User: The target is an immunity protein of the Tsi6 family, from Gammaproteobacteria: MKALITQALVELERFPLPWQAMVRKQLEYCFAVVLAEASPEKLEQLNIGLIAVREIDEEDPLHSLLIGIQYKLQRKFLLYAAKVRLNIR

The starting design is a 71-residue minibinder: MSLRERRREAEAIRVLLRMIKYMIKLAEEEAEEEAEEEEEEEEEEEGLLAAIVDLSIVLIWAKNVIKYFSQ

Predicted starting complex, target first:
């Protein structure tokens, strides 16, 4: 996961556009969550995949990379939360 | 409904459908990776729980798309 986020941050620099800062901030948040330095509670608010679909060509490696990061992190922490709730039952 | 509202609605639907298409592709890839690495430990629970989680993600994405295009 860290490697994917690092790659996305590098690839992001090719896009000096108004949405770049918003994507960078969200990727930095994702990185902090992976390092256990930030709470995962804001993962539901990520829109980097939405921005990728709207702003980045489908053929660009950053397109699928942003969608993939958002999905994999949201999946990981939703699975964790669901397992905790089932154990509490 | 105004022409602007119809255009925003169409854009939101298009974005959501493309995100869902990619999620399906990624979910298939993730299942293959897990089967190779941890085949014995998580097989029993994953089918239903994974499906519920993927549905929850679709709902989260839909909510965020609607919010984004409502601004």
């Amino acid at each position: 996961m860290k490697a994917l986020i690092t790659q996305a941050l590098v690839e992001l620099e090719r896009f000096p556009l108004p949405w770049q800062a918003m994507v960078r901030k969200q990727l930095e948040y994702c990185f902090a969550v992976v390092l256990a330095e930030a709470s995962p509670e804001k993962l539901e608010q990520l829109n980097i995949g939405l921005i990728a679909v709207r702003e980045i060509d489908e053929e660009d490696p950053l397109h699928s990379l942003l969608i993939g990061i958002q999905y994999k992190l949201q999946r990981k922490f939703l699975l964790y939360a669901a397992k905790v709730r089932l154990n509490i039952r | 409904m105004s022409l602007r509202e119809r255009r925003r609605e169409a854009e939101a639907i298009r974005v959501l459908l493309r995100m869902i298409k990619y999620m399906i592709k990624l979910a298939e890839e993730e299942a293959e990776e897990e089967a190779e690495e941890e085949e014995e430990e998580e097989e029993e629970e994953e089918g239903l729980l994974a499906a519920i989680v993927d549905l929850s993600i679709v709902l989260i994405w839909a909510k965020n798309v609607i919010k984004y295009f409502s601004q």

Where do they meet?

Advisor: Two binder helices lie across a mostly helical site. The target offers nonpolar surface at L50, V53, I67, Y71, L78 and L79, bordered by charged R54, E58 and R75. All structures and outcomes here are computed, and none has been checked by experiment. Each mutant is built on and compared with the baseline, the best design so far.

User: What about E11→Q, R18→D and E30→Y? The old residues form salt bridges with target R54, E58 and R75, respectively.

Advisor: The mutant ranks worse. It has no reliable pose, but removing complementary charges and putting an acid near target E58 may explain the loss.

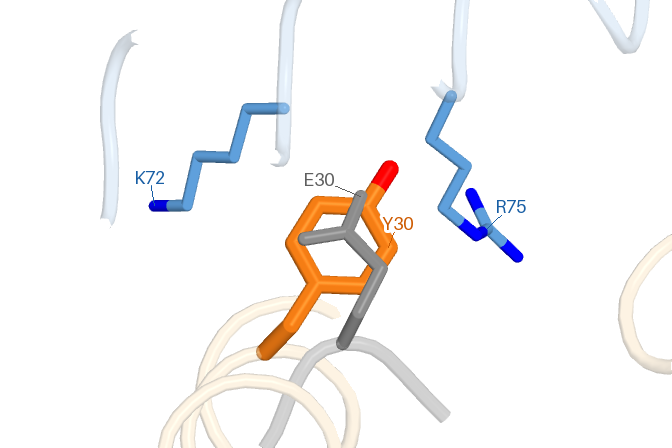
E30→Y near target K72 and R75, with the old side chain gray, the new one orange and target residues blue. These views use one predicted model apiece and draw its polar contacts as dashes; the description keeps to bonds found in a majority of the models.

User: And K21→R, A27→Y and I57→L? Binder K21 has no steady contact, A27 grazes target Y71, and I57 sits against target Y71, Q74, R75 and L78.

Advisor: That is a predicted loss, with the binder's placement uncertain. Tyrosine may crowd target Y71, or leucine may fit less well than isoleucine.

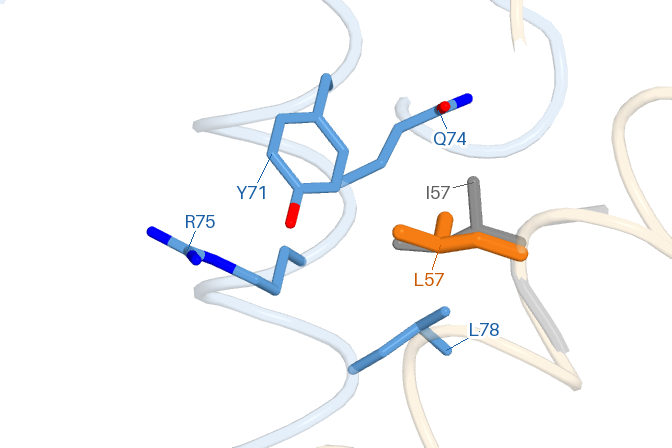
I57→L beside target Y71, Q74, R75 and L78.

User: How about Y22→H, E34→D and I52→L? Binder Y22 rests on target H63 and I67, E34 pairs with target R75, and I52 has no regular partner.

Advisor: This ranks better and becomes the baseline. H22 hydrogen-bonds to target H63 while still touching I67, D34 keeps the salt bridge, and L52 stays unengaged. The smaller polar ring may suit its histidine neighbor, though no swap is tested alone.

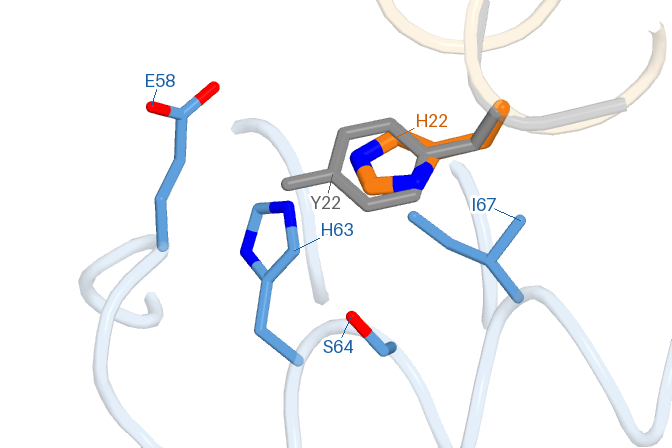
Y22→H among target E58, H63, S64 and I67.

User: Take E11→G, L26→R, L49→G and D54→N. On the target, E11 pairs with R54, L26 covers I67, G68 and Y71, L49 meets L79, A82 and K83, and D54 hydrogen-bonds to Y71.

Advisor: These are predicted to weaken binding greatly. No dependable pose emerges. Glycines can destabilize helices, and arginine probably suits the nonpolar patch poorly.

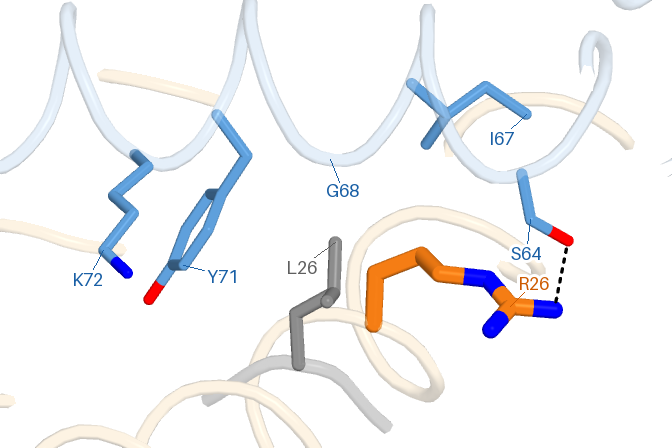
L26→R near target I67, G68 and Y71.

User: What of A27→G, L49→Y and N64→R? Binder A27 brushes target Y71, L49 lies by target L79, and N64 hydrogen-bonds to the target backbone at E44 and L46.

Advisor: They rank far worse, leaving the arrangement unresolved. Long arginine may be unable to reproduce asparagine's close backbone bonds, while glycine could loosen the first helix.

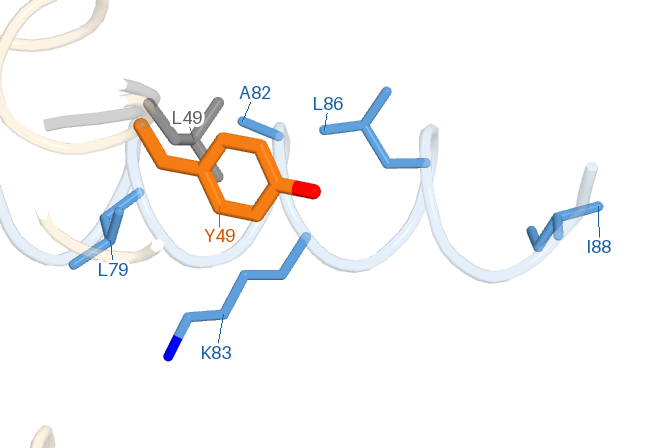
L49→Y beside target L79, A82, K83 and L86.

User: Suppose the swaps are E11→S, L26→I and V65→L, at residues touching target R54, the I67 patch and L50, respectively.

Advisor: Binding is predicted to diminish, and the new contacts are unclear. Shape may matter even among nonpolar residues: isoleucine branches nearer the backbone than leucine does.

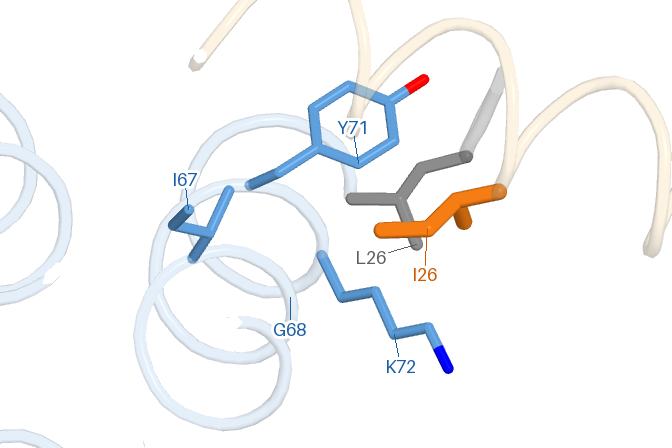
L26→I against target I67, G68, Y71 and K72.

User: What happens with M19→L, I57→Y and F69→Q? Binder M19 covers target G49, L50 and V53, I57 nestles between target Y71 and L78, and F69 leans on target R54.

Advisor: A large predicted loss follows, without a trustworthy pose. Tyrosine may be too bulky for the space that I57 fills.

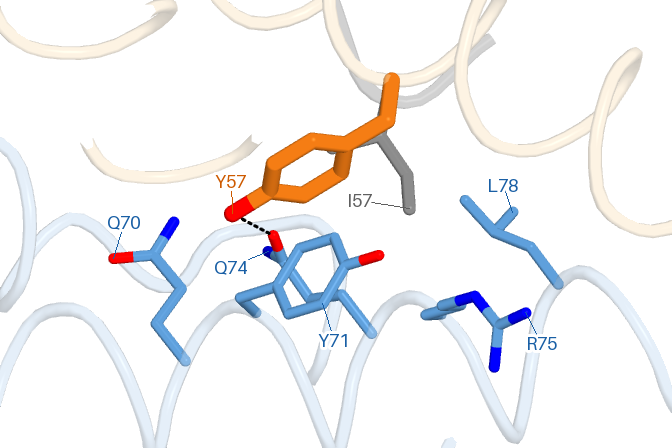
I57→Y among target Y71, Q74, R75 and L78.

User: And E46→N, V53→I and V65→F? Binder E46 pairs with target K83, binder V53 touches target R75, L78 and L79, and V65 meets target L50.

Advisor: This mutant ranks much worse and cannot be placed reliably. Enlarging both valines could overfill the interface, and asparagine cannot keep the salt bridge.

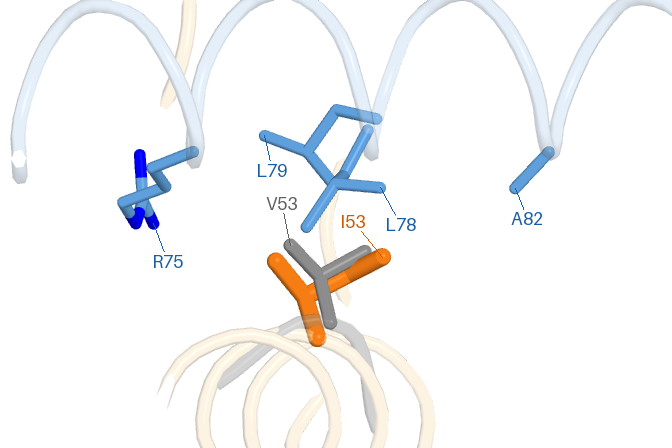
Binder V53→I near target R75, L78, L79 and A82.

User: Consider D34→G, V53→L and I57→L. D34 pairs with target R75, and the other two both touch target R75 and L78.

Advisor: They are predicted to weaken binding. G34 loses the salt bridge and L53 loses target R75, while L57 keeps isoleucine's partners. Binder I60 gains target L78, but M19 leaves target G49 and L49 leaves target A82. Reduced contact with R75 is a plausible cause.

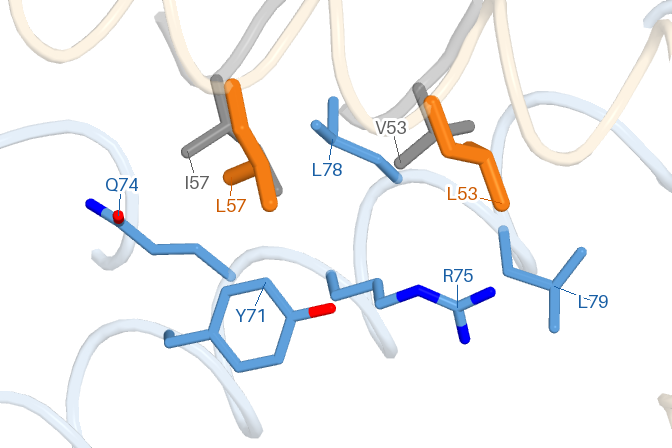
I57→L and V53→L facing target Y71, Q74, R75, L78 and L79.

User: How do V15→A, L49→F and I57→P fare? V15 touches target V53 and R54, L49 target L79, A82 and K83, and I57 the target helix around Q74.

Advisor: The predicted loss is large, with no settled pose. Proline lacks the backbone hydrogen that a helix needs, so it probably disrupts the binder's second helix.

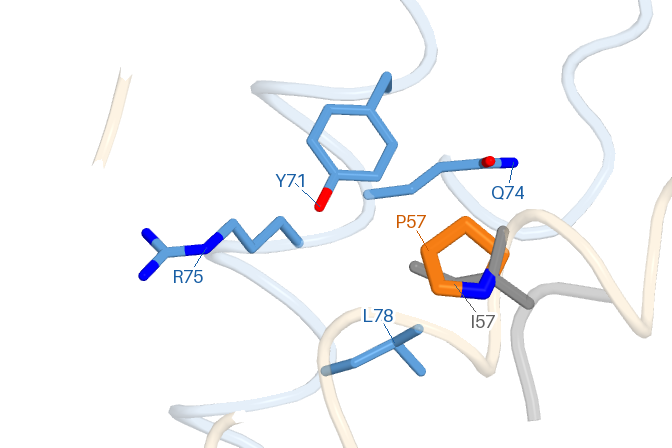
I57→P beside target Y71, Q74, R75 and L78.

User: What about R18→K, L26→V and Y68→V? R18 bonds to target E58 and the backbone of target V53, L26 covers target I67, G68 and Y71, and Y68 touches target L50 and hydrogen-bonds to R54.

Advisor: The combination ranks worse. K18 retains only packing against target V53, V26 shifts to target Y71 and K72, and V68 keeps only target L50. Binder E11 and D34 also lose their salt bridges. The shorter side chains seem to lack the necessary reach.

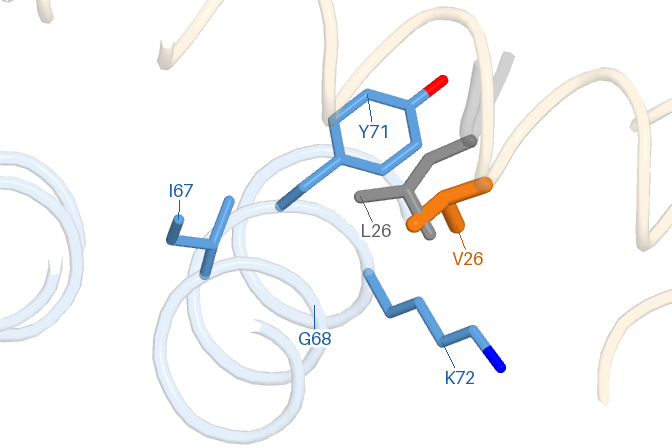
L26→V near target I67, G68, Y71 and K72.

User: And E11→Y, A27→E and D54→S? E11 pairs with target R54, while A27 skims target Y71 and D54 hydrogen-bonds to it.

Advisor: Binding is predicted to diminish sharply. The geometry is uncertain, but serine may fall short of target Y71, and glutamate may crowd that ring.

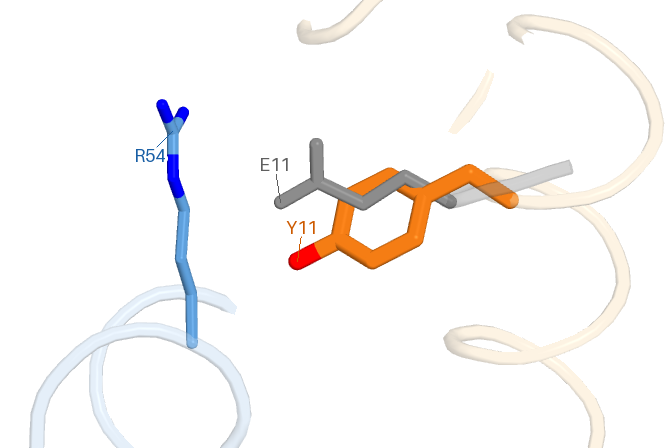
E11→Y next to target R54.

User: Take R18→K, E32→K and F69→Y. R18 engages target V53 and E58, E32 has no lasting contact, and F69 lies against target R54.

Advisor: This is a predicted gain, and all three swaps enter the baseline. Y69 hydrogen-bonds to target R54, K18 keeps only its packing on target V53, and K32 stays unengaged. The added hydroxyl may outweigh arginine's lost bonds, though its effect is not isolated.

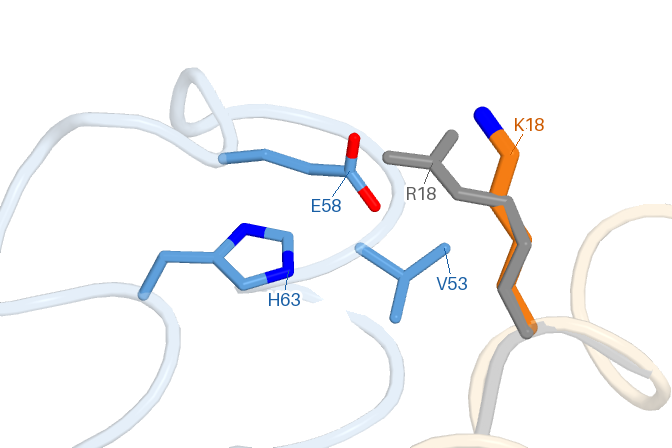
R18→K beside target V53, E58 and H63.

User: What do M19→N, V53→A and Y69→F do? M19 covers target G49, L50 and V53, binder V53 meets target R75, L78 and L79, and Y69 bonds to target R54.

Advisor: They rank far worse, with no convincing pose. Likely costs are a polar amide on a greasy patch, less packing from alanine and the missing hydroxyl.

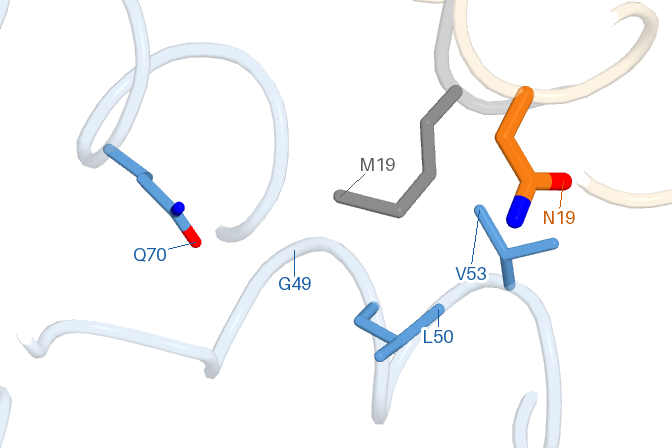
M19→N near target G49, L50, V53 and Q70.

User: How about M19→L, E41→N and L49→I? M19 covers that same patch, loop residue E41 has no steady partner, and L49 touches target L79, A82, K83 and L86.

Advisor: These are predicted to boost binding and are carried forward. L19 keeps methionine's partners, I49 retains only target L86, N41 stays free, and binder W61 gains target Q70. Leucine may fill the patch with less flexibility than methionine, but the contacts leave the cause open. The earlier loss involving M19→L may therefore reflect its companion swaps.

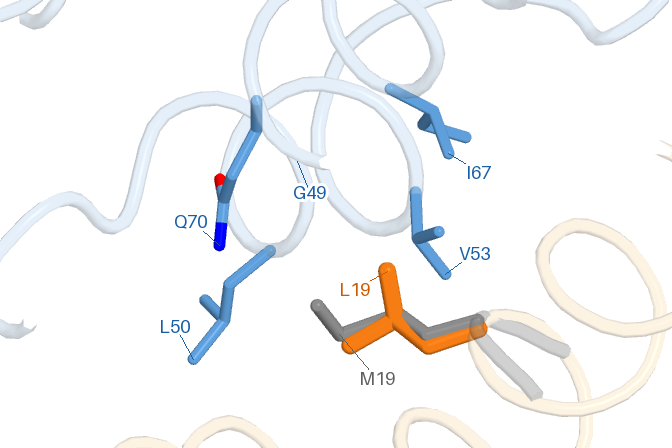
M19→L among target G49, L50, V53, I67 and Q70.

User: And E9→I, A10→R, I20→L and V58→A? None of these binder residues consistently touches the target.

Advisor: The mutant ranks better and becomes the baseline. The new residues make no steady target contacts either, so contacts do not explain it. Leucine and alanine favor helices more than isoleucine and valine do, which might help.

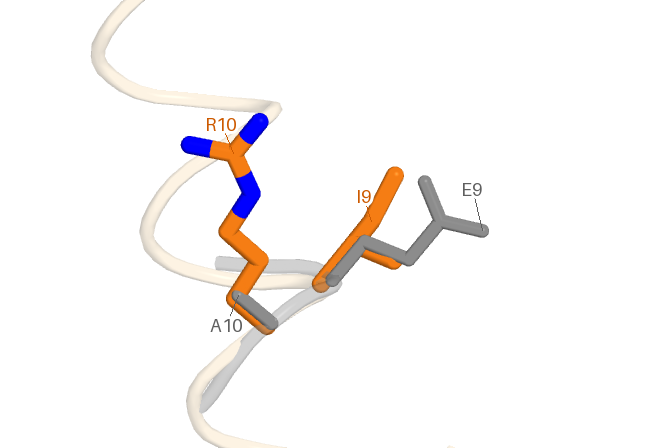
E9→I and A10→R, with no target residue close enough to draw.

User: What follows from L26→A, A50→P and I60→V? L26 covers target I67, G68 and Y71, A50 grazes target L79, and I60 rests on target E44.

Advisor: A large predicted loss. A26 reaches only target Y71, P50 skims target R75 and L79, and V60 keeps target E44. Binder H22 gains a hydrogen bond to target E58, but the baseline's contacts from K18 to E58 and from L19 to target I67 disappear. An underfilled patch and a proline-strained helix could both contribute.

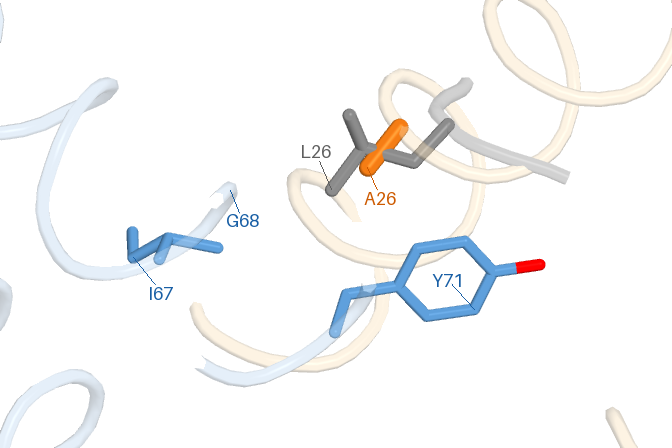
L26→A facing target I67, G68 and Y71.

User: Consider L26→D, A27→I and I57→V. All three old residues touch target Y71, A27 only lightly.

Advisor: They are predicted to weaken binding substantially. D26 and I27 touch target Y71, but D26 loses target I67 and G68, and V57 loses target Y71 and L78. Binder D54 gains a salt bridge to target R75, while K18 loses its own to E58. Lost nonpolar packing probably dominates.

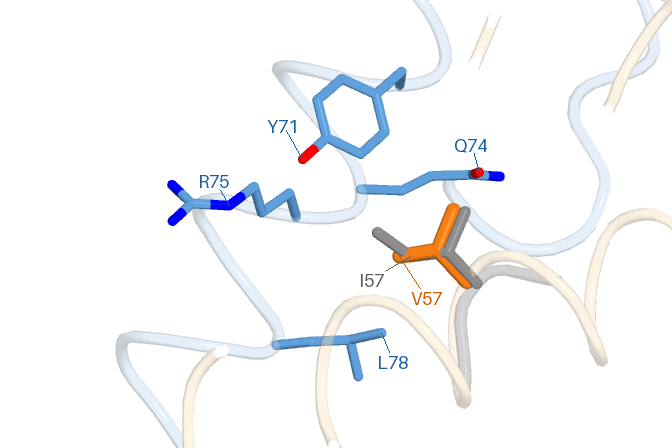
I57→V beside target Y71, Q74, R75 and L78.

User: What about V15→S, H22→R, E30→F and I49→V? V15 touches target V53, H22 target H63 and I67, and I49 target L86 and I88, while E30 pairs with target K72 and R75.

Advisor: This ranks far worse. S15 only brushes the target, and V49 keeps just target I88. R22 trades the H63 bond for a salt bridge to target E58, which K18 loses. F30 lies against target Y71, K72 and R75 but cannot pair with their charges. The new contacts apparently fail to repay those given up.

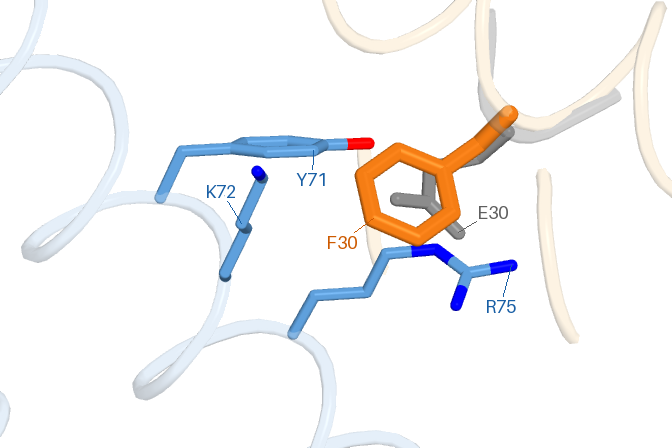
E30→F against target Y71, K72 and R75.

User: Which design is best overall, and what does this target want?

Advisor: The best carries E9→I, A10→R, R18→K, M19→L, I20→L, Y22→H, E32→K, E34→D, E41→N, L49→I, I52→L, V58→A and F69→Y. It ranks far better than the start and has a confidently predicted interface. Its sequence is: MSLRERRRIREAIRVLLKLLKHMIKLAEEEAKEDAEEEEENEEEEEGLIAALVDLSIALIWAKNVIKYYSQ

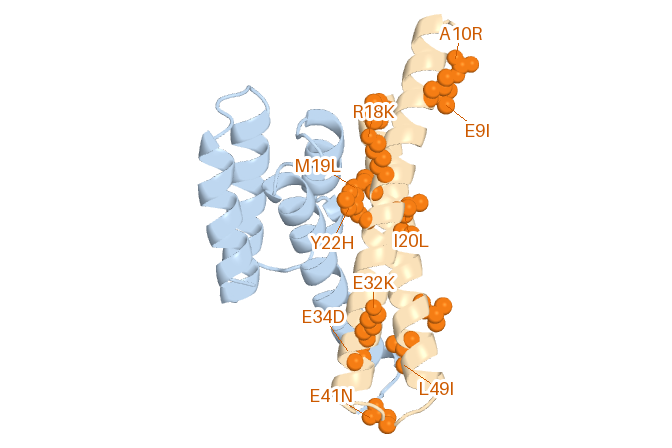
The final complex, with the target pale blue, the binder pale orange and side chains that differ from the start as orange spheres.

The predictions favor a closely fitted nonpolar center. Binder V15 and L19 cover target V53, binder M23, L26 and W61 gather around target Y71, binder V53 and I57 meet target L78, and V65 meets target L50. Every mutant altering binder L26, V53 or I57 ranks worse, even with similar side chains, although each also carries other swaps.

Around that center, they favor matched polar partners: acids at binder 30 and 34 for target R75, a positive charge at 18 for target E58, histidine at 22 for target H63, and tyrosines at 68 and 69 for target R54. Binder D54 and N64 supply hydrogen bonds to target Y71 and the target backbone, respectively.

They argue against proline or glycine in the helices, charged or polar replacements on the nonpolar patches, and large rings where small side chains already fit.